Editing an antibody Fv against a DUF6504 domain-containing protein

The target was a DUF6504 domain-containing protein from Actinomycetota: MSKRYEEPIDVEATDGSVDAFWWRGKRYQVRQVLCRWREAGGWWSSTEDADRPWLSGDAREIIRIDAIPITSGRAPGTYEISRDLRNGAWTLFRVLD

The starting Fv, numbered sequentially along each chain, was: VH: QVQLQQSDAELVKPGASVKISCKASGYTSTNLFIHWAKQKPEQGLEWIGYIYFEYGYTKYNEKFKGKATLTADKSSSTAYMQLNSLTSEDSAVYFCKRPNFRHWGQGTTLTVSS VL: DIQMTQSPASLSVSVGETVTITCRASENIGTWLAWYQQKQGKSPQLLVYAVKYLKDGVPSRFSGSGSGTQYSLKINSLQSEDFGSYYCQHVKGVGPTFGGGTRLEIK

A model of the two together, with the target as the first chain:
């Protein structure tokens, strides 16, 4: 069972690659990007989003990753982070089992 | 680590225009958002707008529409902000930054004096 | 756009004192709030993200709190290196605006 979040995170990314993220004060090292896709916006989509036809209704990009927290004793986990396609901001979207 | 390097300080006369640059060193992707902010002496920060390199898409704070124009050069990974019809109210330090929290440029000081 | 109202505009305090800086948002911003410290002549530096999580290396004497429209940054046992300016910023939506800032000066 996955747990859904929608929390701002800090992300270290280069040329479309995601290298690390910081969530709840901890650093997670990305081991592998597993997949990525785009999702339509919800209630927070507005008429201003209609001014961006290149989004085609999508409001965010979700990236599923395998990552390990740098603190010792934690196992690798599967995370979904998202990038808001309106302003570029990153969030932790979901933690998977 | 990606660094944001801004152009040098500018001293200009009222009525002129200026173009401030922000280079994202070590970055070649068009998947880049650059935000801009203004800080007047002894005043807070004001968000100006952003540009998304891939499509050249811009969004502005209404306060800065007509004052600021944001552009980008994808080949050099450089964002530009042009400020028009300068007055003393435009004297400030201008910062570029990546989204989220950590990556700010060093700032570009603009002085508009008669 | 969401407006951020920050107070106080300035404080004069002594080393060892505890200070609290507040920000009010014009609408609910949930966890979409950050705090920055700025030394004179430098770029702002992240202190706190997502309301309450400290950036790596930020001392535990800093803490963030709040929800809805009301947020605070607290500095316990102020140190000499803590003097400077502090800003909140919301990061909800397309216009991530800042608070007006708080200048923290040595008494």
């Amino acid at each position: 069972m996955s747990k859904r979040y929608e929390e701002p995170i800090d992300v270290e990314a280069t040329d479309g690659s995601v290298d690390a993220f910081w969530w709840r004060g901890k650093r997670y090292q990305v081991r592998q990007v597993l997949c990525r896709w785009r999702e339509a916006g919800g209630w927070w989509s507005s008429t201003e989003d209609a001014d961006r036809p290149w989004l085609s209704g999508d409001a965010r990009e979700i990236i599923r990753i395998d990552a390990i927290p740098i603190t010792s004793g934690r196992a690798p986990g599967t995370y979904e982070i998202s990038r808001d396609l309106r302003n570029g901001a990153w969030t932790l979207f979901r933690v998977l089992d | 680590q990606v660094q944001l390097q801004q152009s040098d300080a500018e001293l200009v006369k009222p009525g002129a225009s200026v173009k401030i640059s922000c280079k994202a060193s070590g970055y070649t992707s068009t998947n880049l958002f650059i935000h801009w902010a203004k800080q007047k002496p002894e005043q807070g920060l004001e968000w100006i707008g952003y540009i998304y390199f891939e499509y050249g898409y811009t969004k502005y704070n209404e306060k800065f529409k007509g004052k600021a124009t944001l552009t980008a050069d994808k080949s050099s990974s450089t964002a530009y902000m042009q400020l028009n019809s300068l007055t003393s109210e435009d004297s400030a330090v201008y910062f570029c930054k990546r989204p989220n929290f950590r990556h700010w440029g060093q700032g570009t000081t603009l002085t508009v004096s008669s | 756009d969401i407006q951020m109202t920050q107070s106080p505009a300035s404080l004069s305090v002594s080393v060892g004192e505890t200070v609290t800086i507040t920000c009010r948002a014009s609408e609910n911003i949930g966890t979409w709030l950050a705090w920055y410290q700025q030394k004179q002549g430098k770029s702002p530096q992240l202190l706190v993200y997502a309301v309450k999580y400290l950036k790596d290396g930020v001392p535990s004497r800093f803490s963030g709190s709040g929800s809805g429209t009301q947020y605070s940054l607290k500095i316990n046992s102020l140190q000499s290196e803590d003097f400077g300016s502090y800003y909140c910023q919301h990061v909800k939506g397309v216009g991530p605006t800042f608070g007006g800032g708080t200048r923290l000066e040595i008494k």

All structures and effects described here were predicted, and none was measured.

For heavy-chain F33I with light-chain W32V, the predicted change in binding was a large decrease. Heavy-chain Phe33 had rested against target Leu85, Asn87 and Gly88, and light-chain Trp32 against target Pro8 and Thr91. The variant could not be placed reliably, perhaps because small branched side chains could not replace two broad rings. The starting sequence remained the working design.

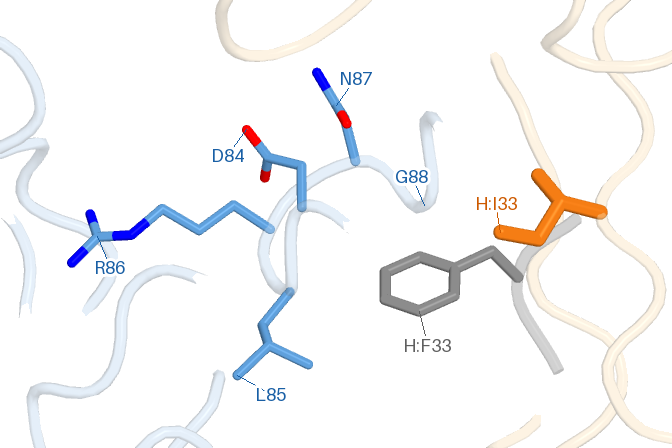
Heavy-chain F33I near target Leu85, Asn87 and Gly88, with the old side chain gray, the new one orange and target residues blue. The close-ups each come from a single predicted structure, whose polar contacts are dashed; the text counts only contacts that most of the models share.

Applied to this binder, heavy-chain F101N was predicted to be highly detrimental to binding. Phe101, in CDR-H3, had covered target Pro8, Ile9 and Asp10. No dependable pose emerged, but a small polar amide would supply little of that nonpolar surface.

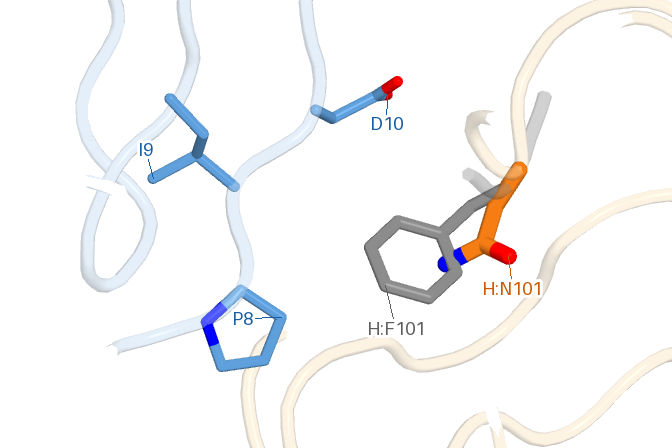
Heavy-chain F101N beside target Pro8, Ile9 and Asp10.

When heavy-chain Y57N and N100F were modeled together, the complex was destabilized. Tyr57 had hydrogen-bonded to target Arg52 and lain against it and Trp54, while Asn100 had bonded to the backbone of target Ile9 and Trp90. The new pose was uncertain, though phenylalanine's side chain cannot make such bonds and asparagine lacks tyrosine's reach.

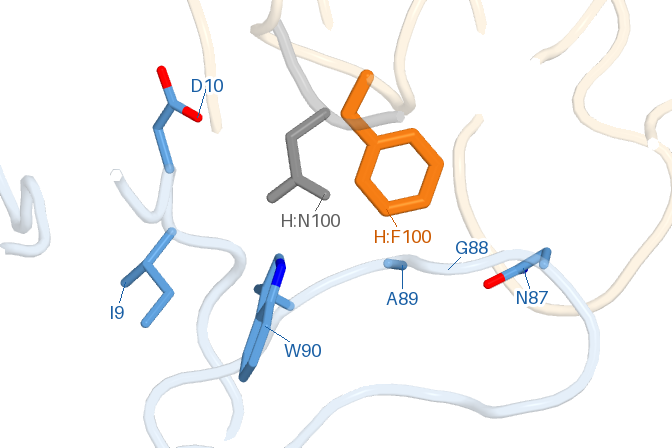
Heavy-chain N100F near target Ile9, Ala89 and Trp90.

In terms of predicted binding, heavy-chain F101V was inferior to the working design. Its placement was unresolved, and the penalty was milder than with asparagine. Greasiness may have helped, but valine was probably too short to span target Pro8 through Asp10.

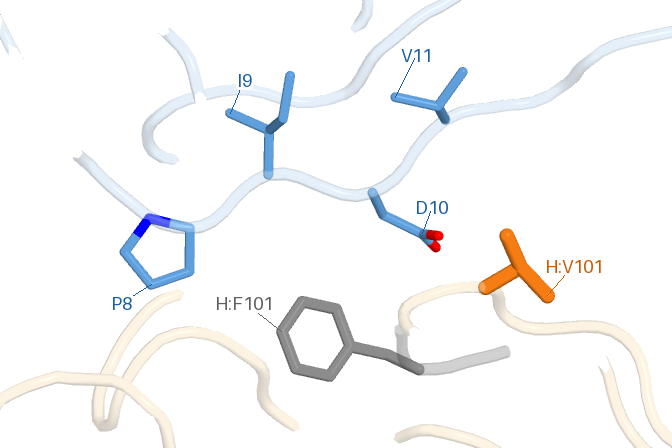
Heavy-chain F101V beside target Pro8, Ile9 and Asp10.

Heavy-chain Y27H, Y57E and R102P brought a steep fall in predicted binding. Tyr27 had only grazed the target, but Tyr57 had engaged target Arg52 and Trp54, and Arg102 had formed a salt bridge with target Asp10 while leaning on Trp22. Proline removed that charge and could have constrained the loop, although no trustworthy pose was available to apportion blame.

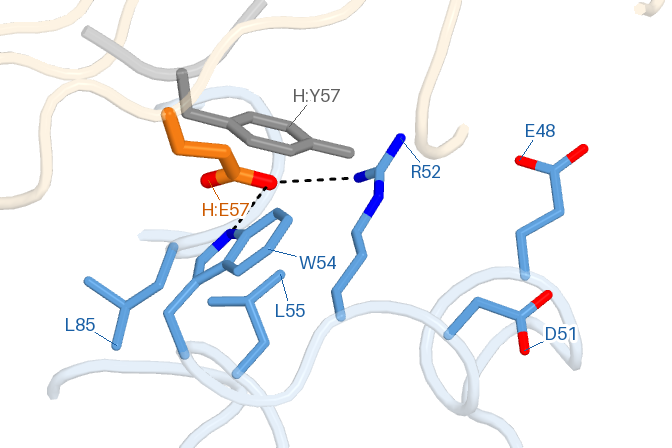
Heavy-chain Y57E near target Asp51, Arg52 and Trp54.

Heavy-chain T28I and K59H with light-chain D56S were predicted to harm binding severely. Heavy-chain Thr28 had hydrogen-bonded to target Asp15 through both backbone and side chain, light-chain Asp56 had bonded to target Trp22, and heavy-chain Lys59 had no lasting contact. The variant found no convincing pose. Losing the threonine hydroxyl and shortening the aspartate were both plausible causes.

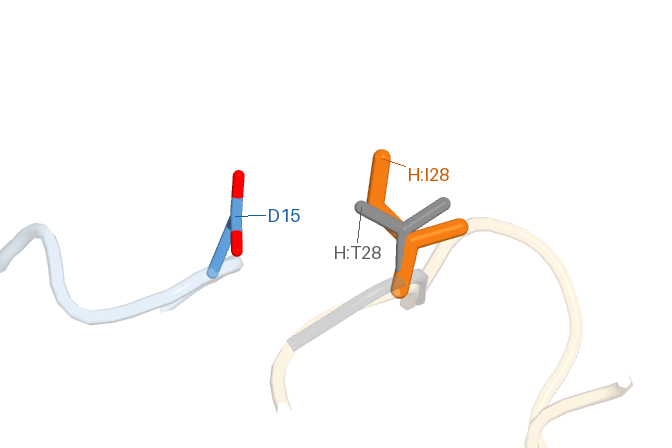
Heavy-chain T28I beside target Asp15.

Modeling heavy-chain F33V and F101L with light-chain G93P greatly destabilized the complex and left its geometry unclear. Both phenylalanines lost the rings that had lain on the target. Light-chain Gly93 had made a backbone hydrogen bond to target Asn87, which proline, being rigid and lacking an amide hydrogen, might have disrupted.

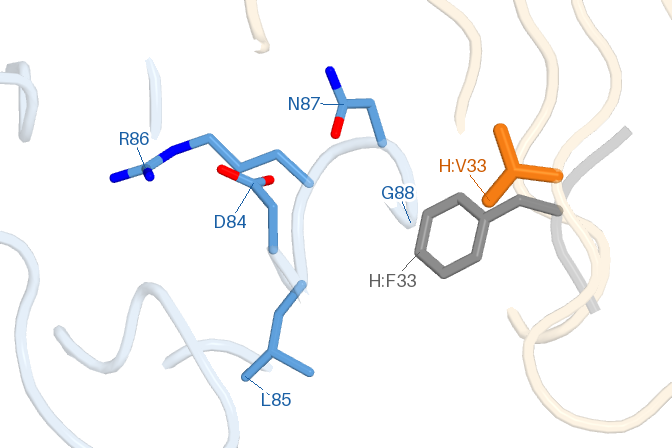
Heavy-chain F33V near target Leu85, Asn87 and Gly88.

Heavy-chain Y55S with light-chain T31S and Y53M presumably made the binder far inferior to the working design, by prediction. The original residues had touched target Trp54, Pro8 and Arg24, respectively. No firm pose resulted, but the loss of two tyrosine rings may have cost flat packing against tryptophan and arginine.

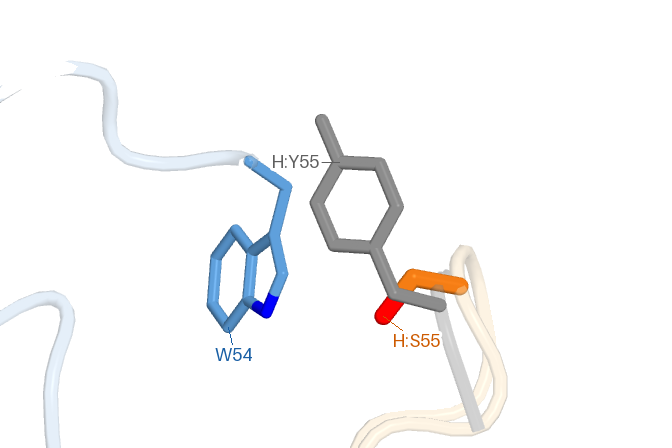
Heavy-chain Y55S beside target Trp54, with the variant overlaid on the earlier design's pose.

Predicted binding dropped sharply for heavy-chain S29W and P99D with light-chain D56Y. Heavy-chain Ser29 had nestled against target Asp15, heavy-chain Pro99 against target Gly88, and light-chain Asp56 had bonded to target Trp22. Crowding by the new rings or burial of the new charge could have been responsible, but the pose was too uncertain to tell.

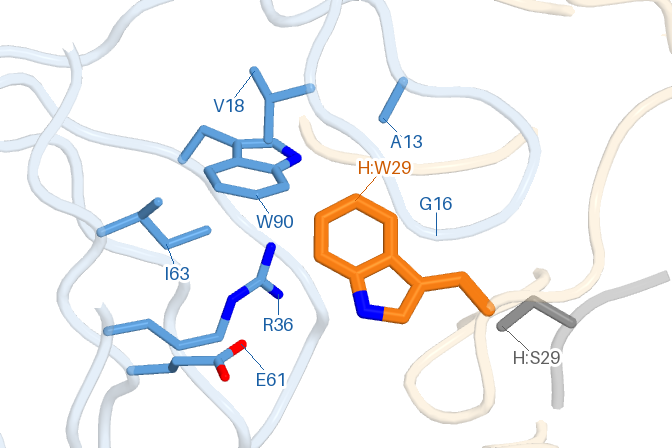
Heavy-chain S29W near target Ala13, Gly16 and Trp90.

The combination of heavy-chain N31Y, Y57I and F101Y was predicted to be detrimental to binding. It altered Asn31, a hydrogen-bond partner of target Arg83, removed the ring beside target Arg52 and Trp54, and added a hydroxyl to the ring over target Pro8. Without a reliable pose, these effects could not be separated. None of the edits so far was kept.

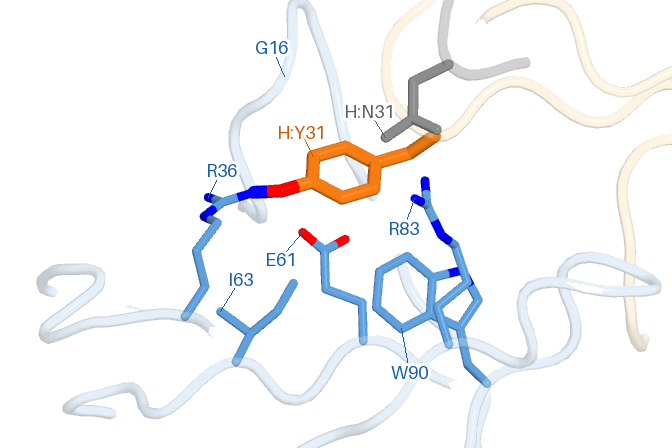
Heavy-chain N31Y near target Arg36, Arg83 and Trp90.

When heavy-chain Y50L was modeled, the complex was stabilized, and this variant became the working design. Tyr50, in CDR-H2, had touched target Arg86 and Asn87 and hydrogen-bonded to the Arg86 backbone. Leucine kept only the Asn87 contact. The contacts alone did not explain the gain, though a smaller side chain may have let this target loop settle more comfortably.

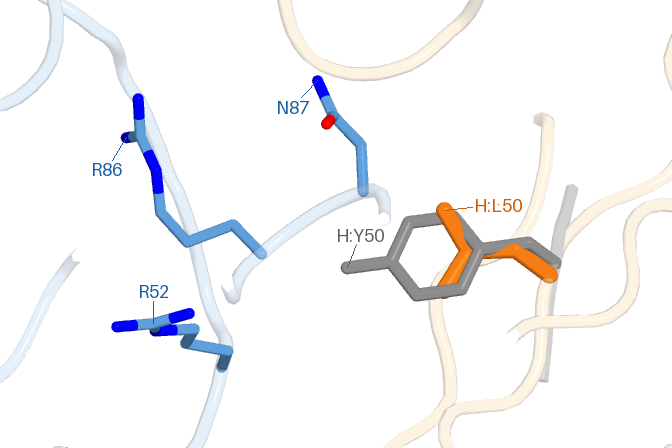
Heavy-chain Y50L beside target Arg86 and Asn87.

Heavy-chain N31D with light-chain W32Y gave predicted binding superior to the working design, and both edits were carried forward. Heavy-chain Asn31 had met target Arg83 through packing and a backbone hydrogen bond, whereas aspartate formed a salt bridge with it. Light-chain Tyr32 preserved the tryptophan's contacts with target Pro8 and Thr91. Elsewhere, heavy-chain Val2 and Phe33 lost touch with target Thr14 and Arg83, respectively. The charge pair was an appealing explanation, but neither edit was tested alone.

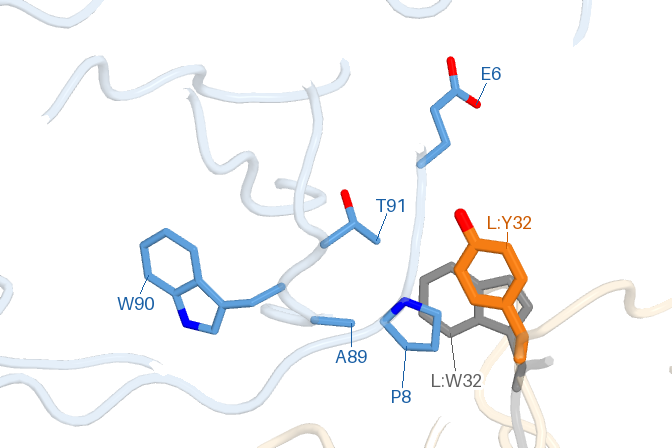
Light-chain W32Y beside target Pro8 and Thr91.

For heavy-chain F33W with light-chain T31S, there was essentially no change in predicted binding, and neither was retained. Tryptophan kept the contacts with target Leu85, Asn87 and Gly88 and also reached Arg83. Serine hydrogen-bonded to the backbone of target Glu6, which threonine had merely brushed. Extra contacts thus did not guarantee a gain.

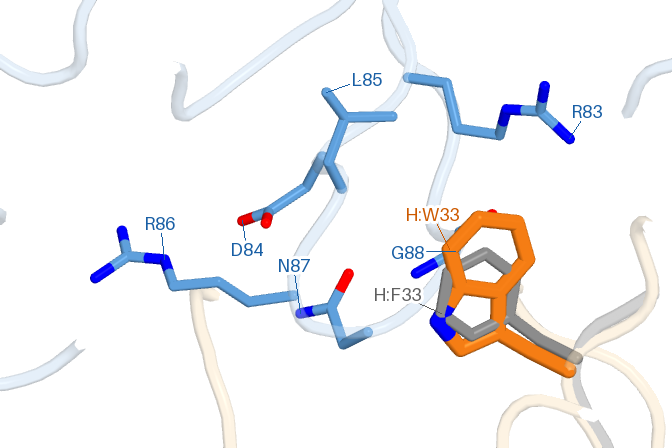
Heavy-chain F33W beside target Arg83, Leu85, Asn87 and Gly88.

Applied to the working design, heavy-chain Y55T and R102K were predicted to be very damaging to binding, and were discarded. Thr55 still touched target Trp54. Lys102 kept the salt bridge to target Asp10 and added a bond to the Val11 backbone, but lost arginine's packing on Asp10 and Trp22. New contacts from heavy-chain Asn100 to target Trp90 and light-chain Asp56 to target Trp22 did not compensate. The flat guanidinium group, the tyrosine ring or both may have mattered.

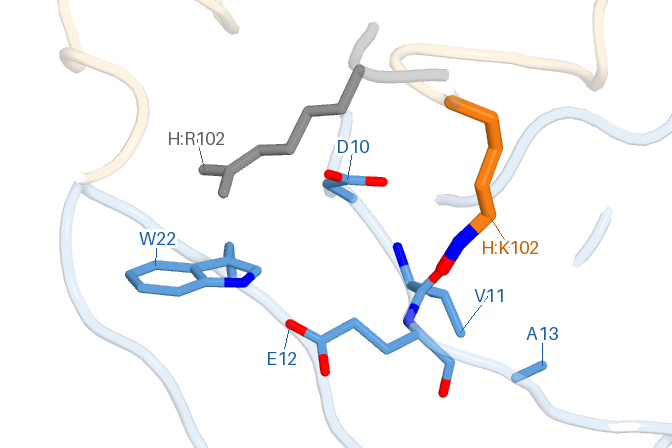
Heavy-chain R102K near target Asp10, Val11 and Trp22.

When heavy-chain Y27L and F33Y were modeled with light-chain Y49S, the complex was stabilized, and all three were adopted. Heavy-chain Leu27 still lay against target Thr14. Heavy-chain Tyr33 kept phenylalanine's contacts, reached target Arg83 and hydrogen-bonded to the Leu85 backbone, as its hydroxyl would allow. Light-chain Ser49, in the framework, gave up a bond to the target Gly25 backbone. Meanwhile, light-chain Thr31 engaged target Glu6 and Glu7, and light-chain Val91 met target Pro8. The gain could not be assigned to one edit.

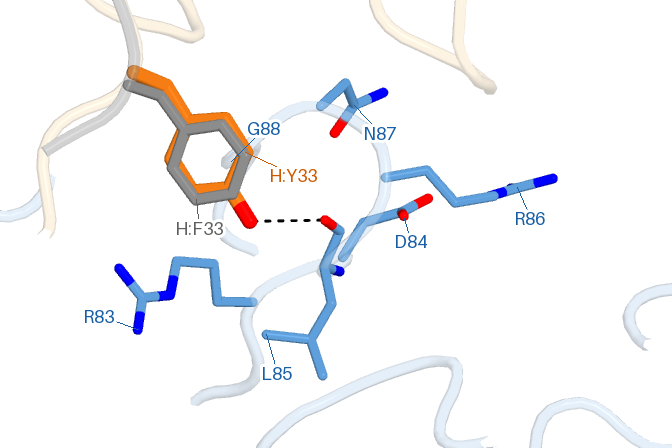
Heavy-chain F33Y beside target Arg83, Leu85, Asn87 and Gly88.

The best design carried heavy-chain Y27L, N31D, F33Y and Y50L with light-chain W32Y and Y49S. It was predicted to bind far better than the start, with moderate confidence in its interface.

Its sequence was: VH: QVQLQQSDAELVKPGASVKISCKASGLTSTDLYIHWAKQKPEQGLEWIGLIYFEYGYTKYNEKFKGKATLTADKSSSTAYMQLNSLTSEDSAVYFCKRPNFRHWGQGTTLTVSS VL: DIQMTQSPASLSVSVGETVTITCRASENIGTYLAWYQQKQGKSPQLLVSAVKYLKDGVPSRFSGSGSGTQYSLKINSLQSEDFGSYYCQHVKGVGPTFGGGTRLEIK

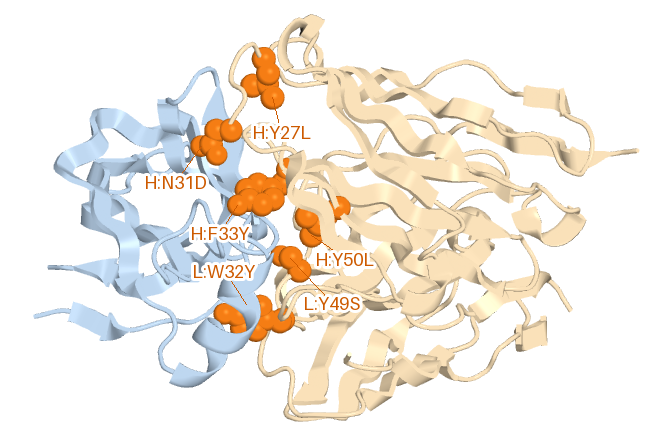
The final complex, with the target pale blue, the binder pale orange and side chains differing from the start as orange spheres.

Overall, the predictions favored aromatic rings at heavy-chain 101 and light-chain 32 around target Pro8, and at heavy-chain 33 along target Leu85 to Gly88. The clearest single-edit evidence supported phenylalanine at heavy-chain 101 and leucine over tyrosine at heavy-chain 50, beside target Asn87. Grouped edits suggested, less firmly, heavy-chain aspartate at 31 for target Arg83, arginine at 102 for target Asp10 and Trp22, and tyrosines at 55 and 57 for target Trp54. They also supported keeping heavy-chain Thr28 and Asn100 as hydrogen-bond partners for target Asp15 and the target backbone. The predictions argued against shrinking the central rings to small aliphatic or polar side chains, and against combinations that placed proline at heavy-chain 102 or light-chain 93, or bulk at heavy-chain 29.